# Designing a minibinder against 3-dehydroquinate dehydratase

The target is 3-dehydroquinate dehydratase from Roseiflexus castenholzii, an enzyme of the shikimate pathway. The binder is a helical protein of 87 residues.

Target sequence: MKILVIHGPNLNMLGRREPEVYGSVTLDEINAILQERAAAVGVTLLTVQSNHEGALIDFLQAEGWDADGIIINPGALTHYGLALRDALAMLKAPIIEVHLSNVYRREPFRHTSVIAPVATGQIAGLGWRGYLLAIEWLLGTRGQGPGTRDQALGTRD

Starting binder: PSAEERFRMNMREARKLIDRAIELLRAGKSSEDPEVVRTLHAILEILFAIEDDGMYSPRMDEYVSMLIEGYRNGDVAKIVEALKGLR

Predicted complex (target, then binder):
Amino acid sequence: MKILVIHGPNLNMLGRREPEVYGSVTLDEINAILQERAAAVGVTLLTVQSNHEGALIDFLQAEGWDADGIIINPGALTHYGLALRDALAMLKAPIIEVHLSNVYRREPFRHTSVIAPVATGQIAGLGWRGYLLAIEWLLGTRGQGPGTRDQALGTRD
Amino acid sequence: PSAEERFRMNMREARKLIDRAIELLRAGKSSEDPEVVRTLHAILEILFAIEDDGMYSPRMDEYVSMLIEGYRNGDVAKIVEALKGLR
């Protein structure tokens, strides 16, 4: 099982800016926690951070076609990353969009995600633990068979 | 460099990119033109870096919101208005 973890612009500065909003845990600490969890269950975890949309797209094109799950915190690209959205839309893997803060408690432009329409689901406002919840959800899809994705689509009423 | 010095350097760079983006759009390039897209993304990266440093203002938030909405909708007039307000 291969999971990608994608961190958008400025997330490399976590733990150094606005700890009241994002917490004091660094990106390296988050990635280390996720790698430890993945290793404990024999999952390959690949991580990337970039301030540049094109670099994130290149990573998705190189690693995304055979990925079994994608966790993405798009940073500011959440609101304007149209090419990133299109790159994600081409992939078959489930996509969990993660935000450290509750974006709906912030400025109105943060209430719209261009990533949300191509994501399987979102986790917001739960800090770095949102990444762990995303991994646990993806791990829970192992061995459920092909009906799991269809059930998610078929439960819209 | 200090947070104040980073802010001045970032704003100087952002203003150059803003002038370039306005020039491209006034020359008739669309909001989807690759050079326009690259320039607008570079501006937004700088503006969000300023916000992450805690150096932004409520006025900047208003124009950043307008810029993002204009860009998402392909509204060139709104994009140009937002860029002028950020300059």

The site on the target includes aromatic and nonpolar residues (A76, H79, Y80, L82, F109), charged ones (R17, E18, E53, R106, E107, R110), and loop residues such as P9, N10 and N51. All structures and binding verdicts here come from computation, not experiment.

## Round 1: L44M/D61I

In the starting binder, L44 on helix 2 rests against target Y80, and D61 on helix 3 lies near the similarly charged target E107. Is predicted binding tighter, looser or the same after L44M/D61I?

Much tighter, and this variant becomes the current lead. M44 still meets target Y80, while I61 packs against target E107 and F109. Binder E51 also gains contact with those two and a salt bridge to target R106. Trading charge repulsion for nonpolar packing probably helps, though neither substitution is tested alone.

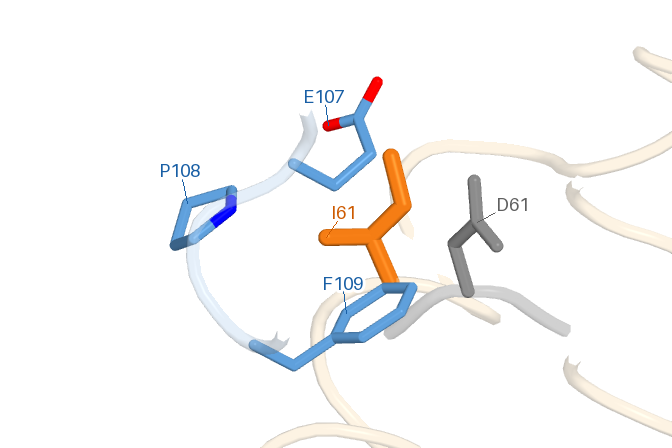
D61I beside target E107, P108 and F109, with the old side chain gray, the new one orange and target residues blue. Throughout, dashed lines are the polar contacts of just the one model drawn; some don't hold up in repeat predictions, and the text doesn't count them.

## Round 2: E45Y

Binder E45, on helix 2, touches target N51. Does E45Y give better predicted affinity than the current lead has?

No, about equal, so E45 stays. The tyrosine reaches target P9, N10 and N51 and hydrogen-bonds to N10. The contacts do not explain why this extra reach brings no benefit.

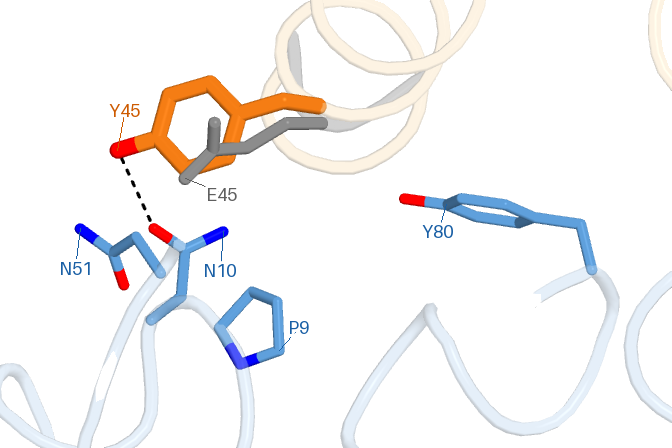
E45Y with target P9, N10, N51 and Y80.

## Round 3: E23A

Binder E23, on helix 1, has no lasting contact with the target. Is modelled binding better after E23A, or not?

Not better; it is essentially unchanged, and the current lead stands. Alanine makes no steady contact either, so the position is probably too remote to matter.

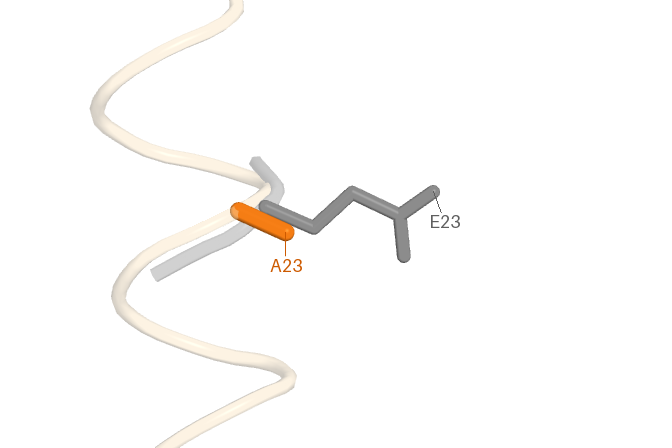
E23A, with no target residue near enough to draw.

## Round 4: E45M

Binder E45 still lies against target N51. Does predicted binding survive E45M intact?

Yes, and it improves, so M45 is carried forward. Methionine keeps the contact with target N51 and adds P9. A flexible nonpolar chain may suit the proline ring, although tyrosine also reaches P9 without a gain, so touching it is not sufficient.

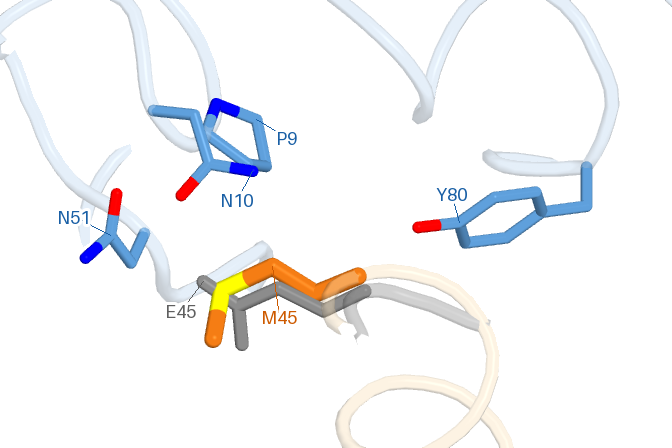
E45M with target P9, N10, N51 and Y80.

## Round 5: D53N

Binder D53, on helix 2, forms a salt bridge with target R17 but also sits near the acidic target E18. What is the computed verdict on D53N: tighter, looser or the same?

About the same, and D53 is retained. Asparagine has no steady partner on the target, and binder R6 is no longer close to target R17. The lost attraction and the relieved repulsions may roughly cancel.

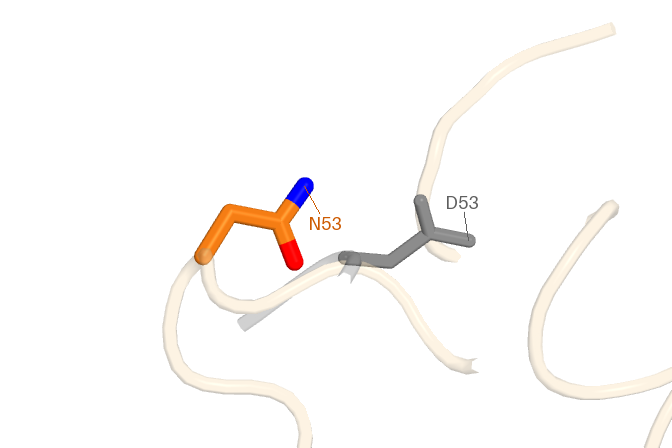
D53N, with the old binder laid onto the new pose and no target residue near enough to draw.

## Round 6: R6N/D52N/I68G

Binder R6, on helix 1, lies near target R17. D52, on helix 2, touches target E18, hydrogen-bonds to Y22 and forms salt bridges with R106 and R110. Binder I68, on helix 3, rests on target H79 and F109. Does R6N/D52N/I68G improve on the current lead's predicted affinity?

No, it is far poorer, and the variant is dropped. It cannot be placed reliably on the target, so its contacts are unknown. Asparagine lacks the charge for salt bridges, and glycine removes a packing side chain and tends to destabilize helices. Either could contribute, but the effects cannot be separated.

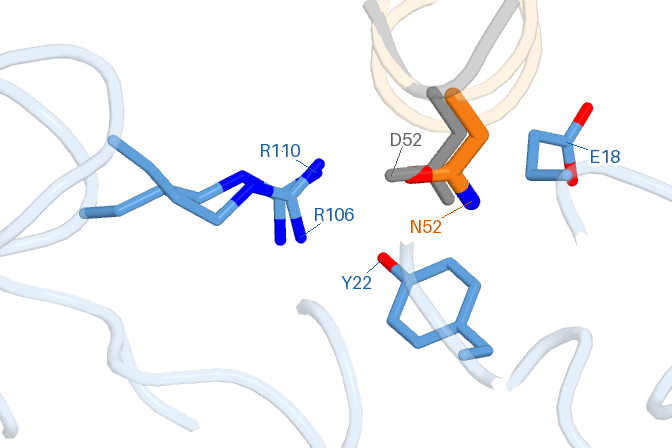
D52N, with the variant laid onto the earlier design's pose, beside target E18, Y22, R106 and R110.

## Round 7: H41D/I68L

Binder H41, on helix 2, contacts target E53 and Y80, while I68 meets target H79 and F109. Is binding expected to be better after H41D/I68L, or not?

Not. It is predicted to be much worse, and neither substitution is kept. D41 still touches target Y80 but puts a negative charge beside E53. Binder L68 contacts target H79, Y80 and F109, and binder E51 loses touch with target E107. Since leucine preserves the packing, repulsion at position 41 is the likelier cause.

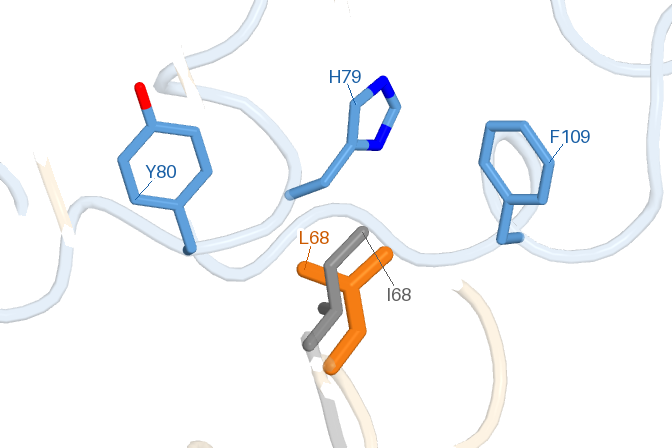
I68L with target H79, Y80 and F109.

## Round 8: A49S

Binder A49, on helix 2, only grazes target N10 and R17. Does modelled binding survive A49S intact?

Yes, intact but no better, so A49 remains. Serine just brushes target N10. Swapping small side chains at the rim of the interface apparently changes little.

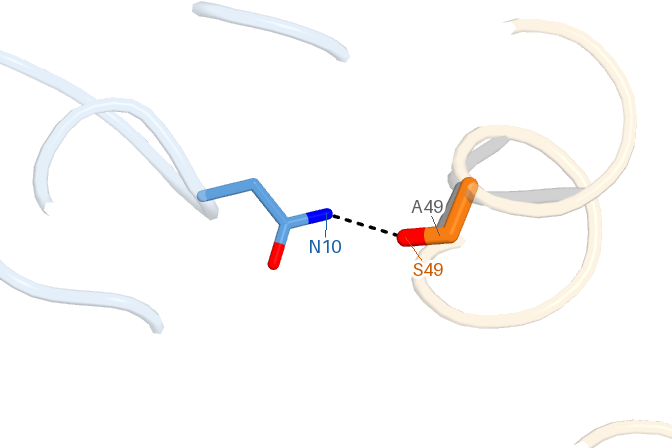
A49S with target N10.

## Round 9: F48Q/E51D/I68V

Binder F48, on helix 2, nestles among target A76, H79, Y80, F109 and R110. On the same helix, E51 pairs with target R106 and R110 and touches E107 and F109. Binder I68 meets target H79 and F109. Does F48Q/E51D/I68V leave predicted binding tighter, looser or the same?

Far looser, and the current lead stands. Q48 keeps only target A76, D51 only the salt bridge to target R110, and V68 only target H79. Binder D52 loses its salt bridges and H41 its contact with target E53, although binder S65 gains target F109. The smaller side chains probably leave the center of the interface underfilled, with no single one shown to be responsible.

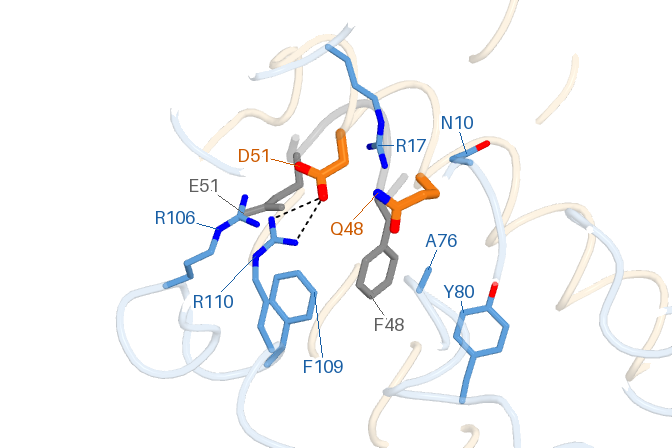
F48Q/E51D with target residues including A76, Y80, R106, F109 and R110.

## Round 10: E51S

Binder E51 forms salt bridges with target R106 and R110 while pressing against F109 and the acidic E107. Does E51S give better computed affinity than the current lead has?

Yes, better, and S51 joins the current lead. Serine hydrogen-bonds to target E107 and R110. Among mixed charges, a neutral hydroxyl can engage both signs without repulsion, which may outweigh the lost salt bridges.

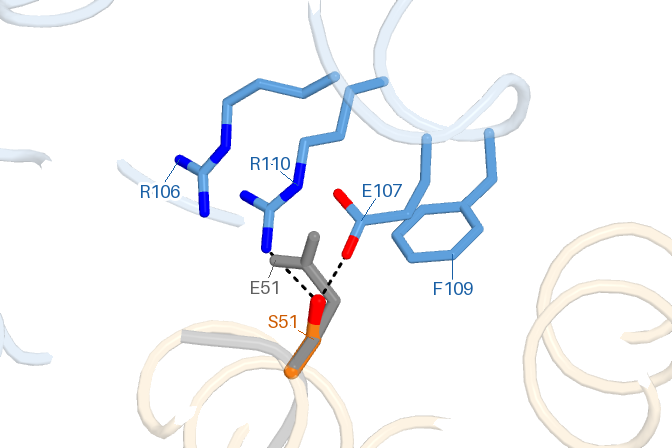
E51S with target R106, E107, F109 and R110.

## Round 11: M44F/Y56M/I68L

Binder M44 lies on target Y80, Y56 in a binder loop skims target E107, and I68 contacts target H79 and F109. Is predicted binding better after M44F/Y56M/I68L, or not?

Better, yes, and all three are carried forward. F44 stays on target Y80, M56 reaches target F109, and L68 adds target Y80 to its predecessor's contacts. Binder H41 loses target E53, and M45 loses target P9. Fuller packing around the target's aromatic rings plausibly explains the gain, which belongs to the set as a whole.

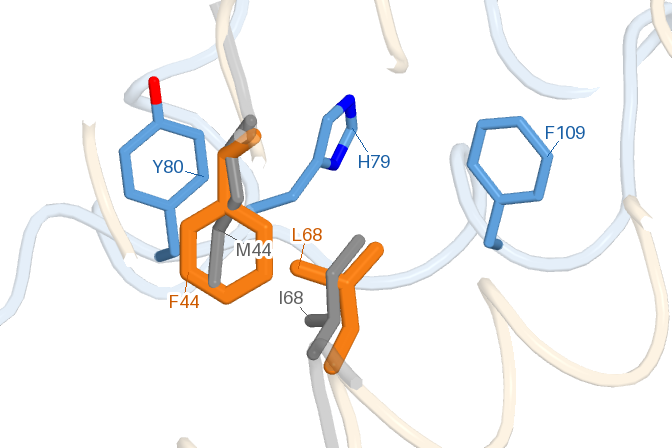
M44F/I68L with target H79, Y80 and F109.

## Round 12: M45Q/S51D

Binder M45 touches target N51, and binder S51 hydrogen-bonds to target E107 and R110. Is binding expected to survive M45Q/S51D intact?

No, it weakens greatly in the prediction, and the pair is discarded. Q45 hydrogen-bonds to the backbone of target N51, and D51 forms a salt bridge with target R110. Binder F48 loses target R110, while binder D52 leaves target Y22 and hydrogen-bonds to N10. An acid at position 51 or a polar residue at 45 may unsettle neighboring contacts by more than the new bonds repay.

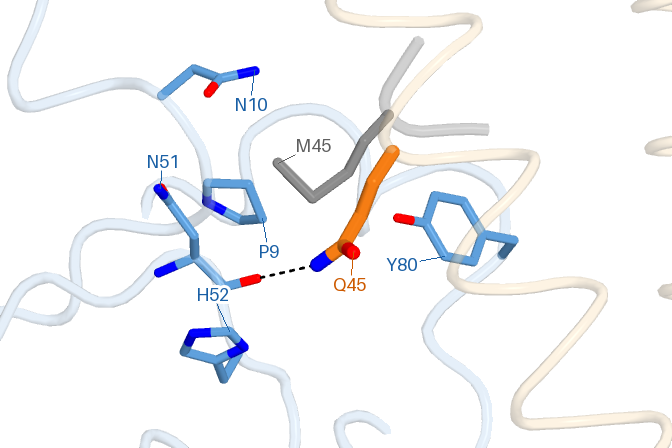
M45Q with target P9, N10, N51, H52 and Y80.

## Round 13: F44Q

Binder F44 sets its ring against target Y80. What is the predicted verdict on F44Q: tighter, looser or the same?

Looser, so F44 stays. Glutamine still touches target Y80, but a polar amide is probably a poorer partner for that ring than a nonpolar side chain is.

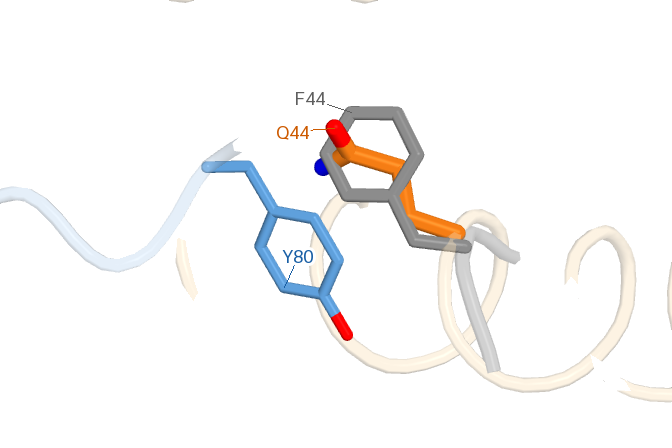
F44Q with target Y80.

## Round 14: R6M

Binder R6 lies against target R17, bringing positive charges together. Does R6M raise modelled affinity above that of the current lead?

No, it is about equal, and R6 remains. Methionine has no steady contact with the target. Any relief from repulsion may be offset by the lost packing.

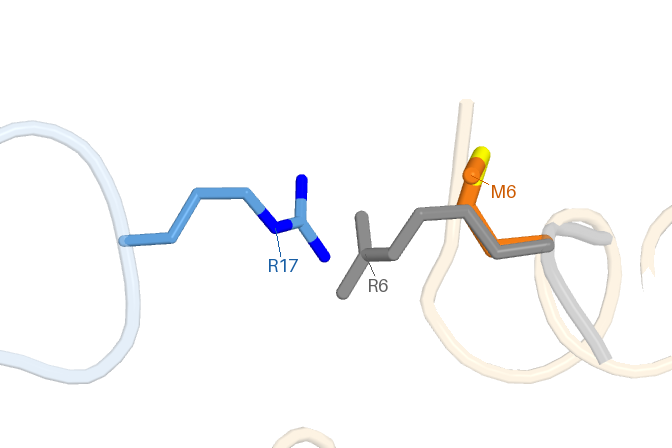
R6M with target R17.

## Round 15: F44V/F48Q/Y71M

Binder F44 meets target Y80, and F48 sits among target A76, H79, Y80, F109 and R110. Binder Y71, on helix 3, covers target Y80 and L82. Is computed binding better after F44V/F48Q/Y71M, or not?

Not. It is far worse, and the current lead is unchanged. V44 and M71 touch only target Y80, and Q48 only target A76. Binder M45 gains target P9 and R72 gains target H79, without making up the difference. Losing aromatic bulk is the likely cause. Both variants carrying F48Q fare badly, though neither isolates it.

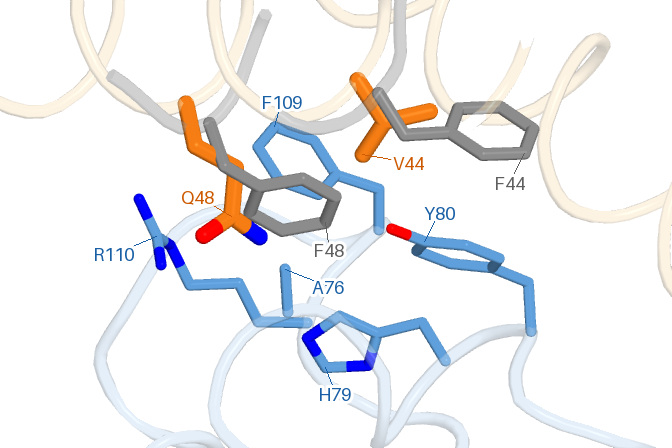
F44V/F48Q with target A76, H79, Y80, F109 and R110.

## Round 16: R6S

Binder R6 still rests beside target R17. Does predicted binding come through R6S intact?

Yes, intact, but with no gain the substitution is not kept. Serine, like methionine, makes no lasting target contact, suggesting that this position contributes little overall.

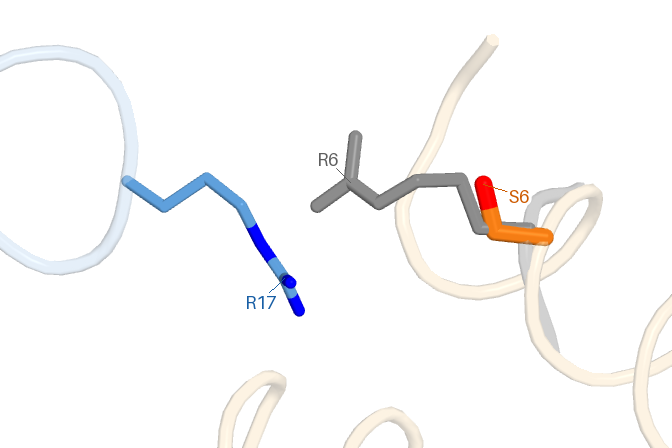
R6S with target R17.

## The best design and what the target favors

The best design is the lead from round 11, predicted to bind far better than the start. It differs from the start by L44F/E45M/E51S/Y56M/D61I/I68L, and its interface is modelled with confidence.

Final binder: PSAEERFRMNMREARKLIDRAIELLRAGKSSEDPEVVRTLHAIFMILFAISDDGMMSPRMIEYVSMLLEGYRNGDVAKIVEALKGLR

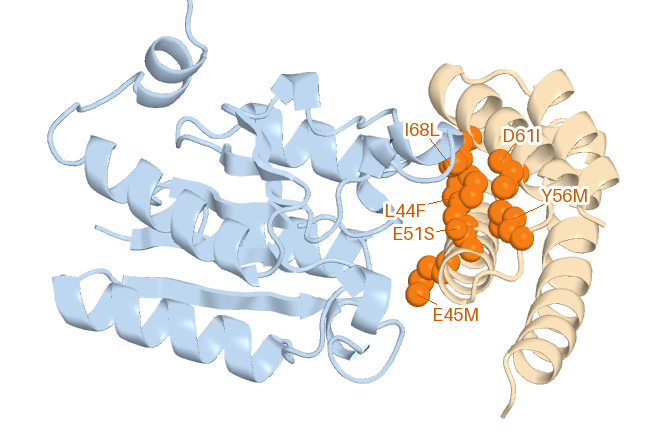
The final complex, with the target pale blue, the binder pale orange and side chains that differ from the start as orange spheres.

The predictions favor a nonpolar face built around target Y80 and F109. Binder F48 and L68 span both rings, F44 and Y71 add aromatic packing on target Y80, and binder M56, I61 and V64 surround target F109. At binder position 45, methionine does better than glutamate, whereas tyrosine does not.

Around this core, the predictions favor polar groups matched to the local charges. Neutral binder S51 suits target E107 and R110, and acidic binder D52 pairs with target R106 and R110. Binder R72, never varied here, hydrogen-bonds to the backbone of target H79. The single substitutions at binder positions 6, 23, 49 and 53 make little difference.

The predictions argue against glutamine at binder position 44, and against acids at 41, 51 or 61, close to target E53 or E107. They also disfavor shrinking binder F48 or residue 68 and neutralizing D52, although those warnings, like the ones for positions 41 and 61, rest on substitutions made in combination.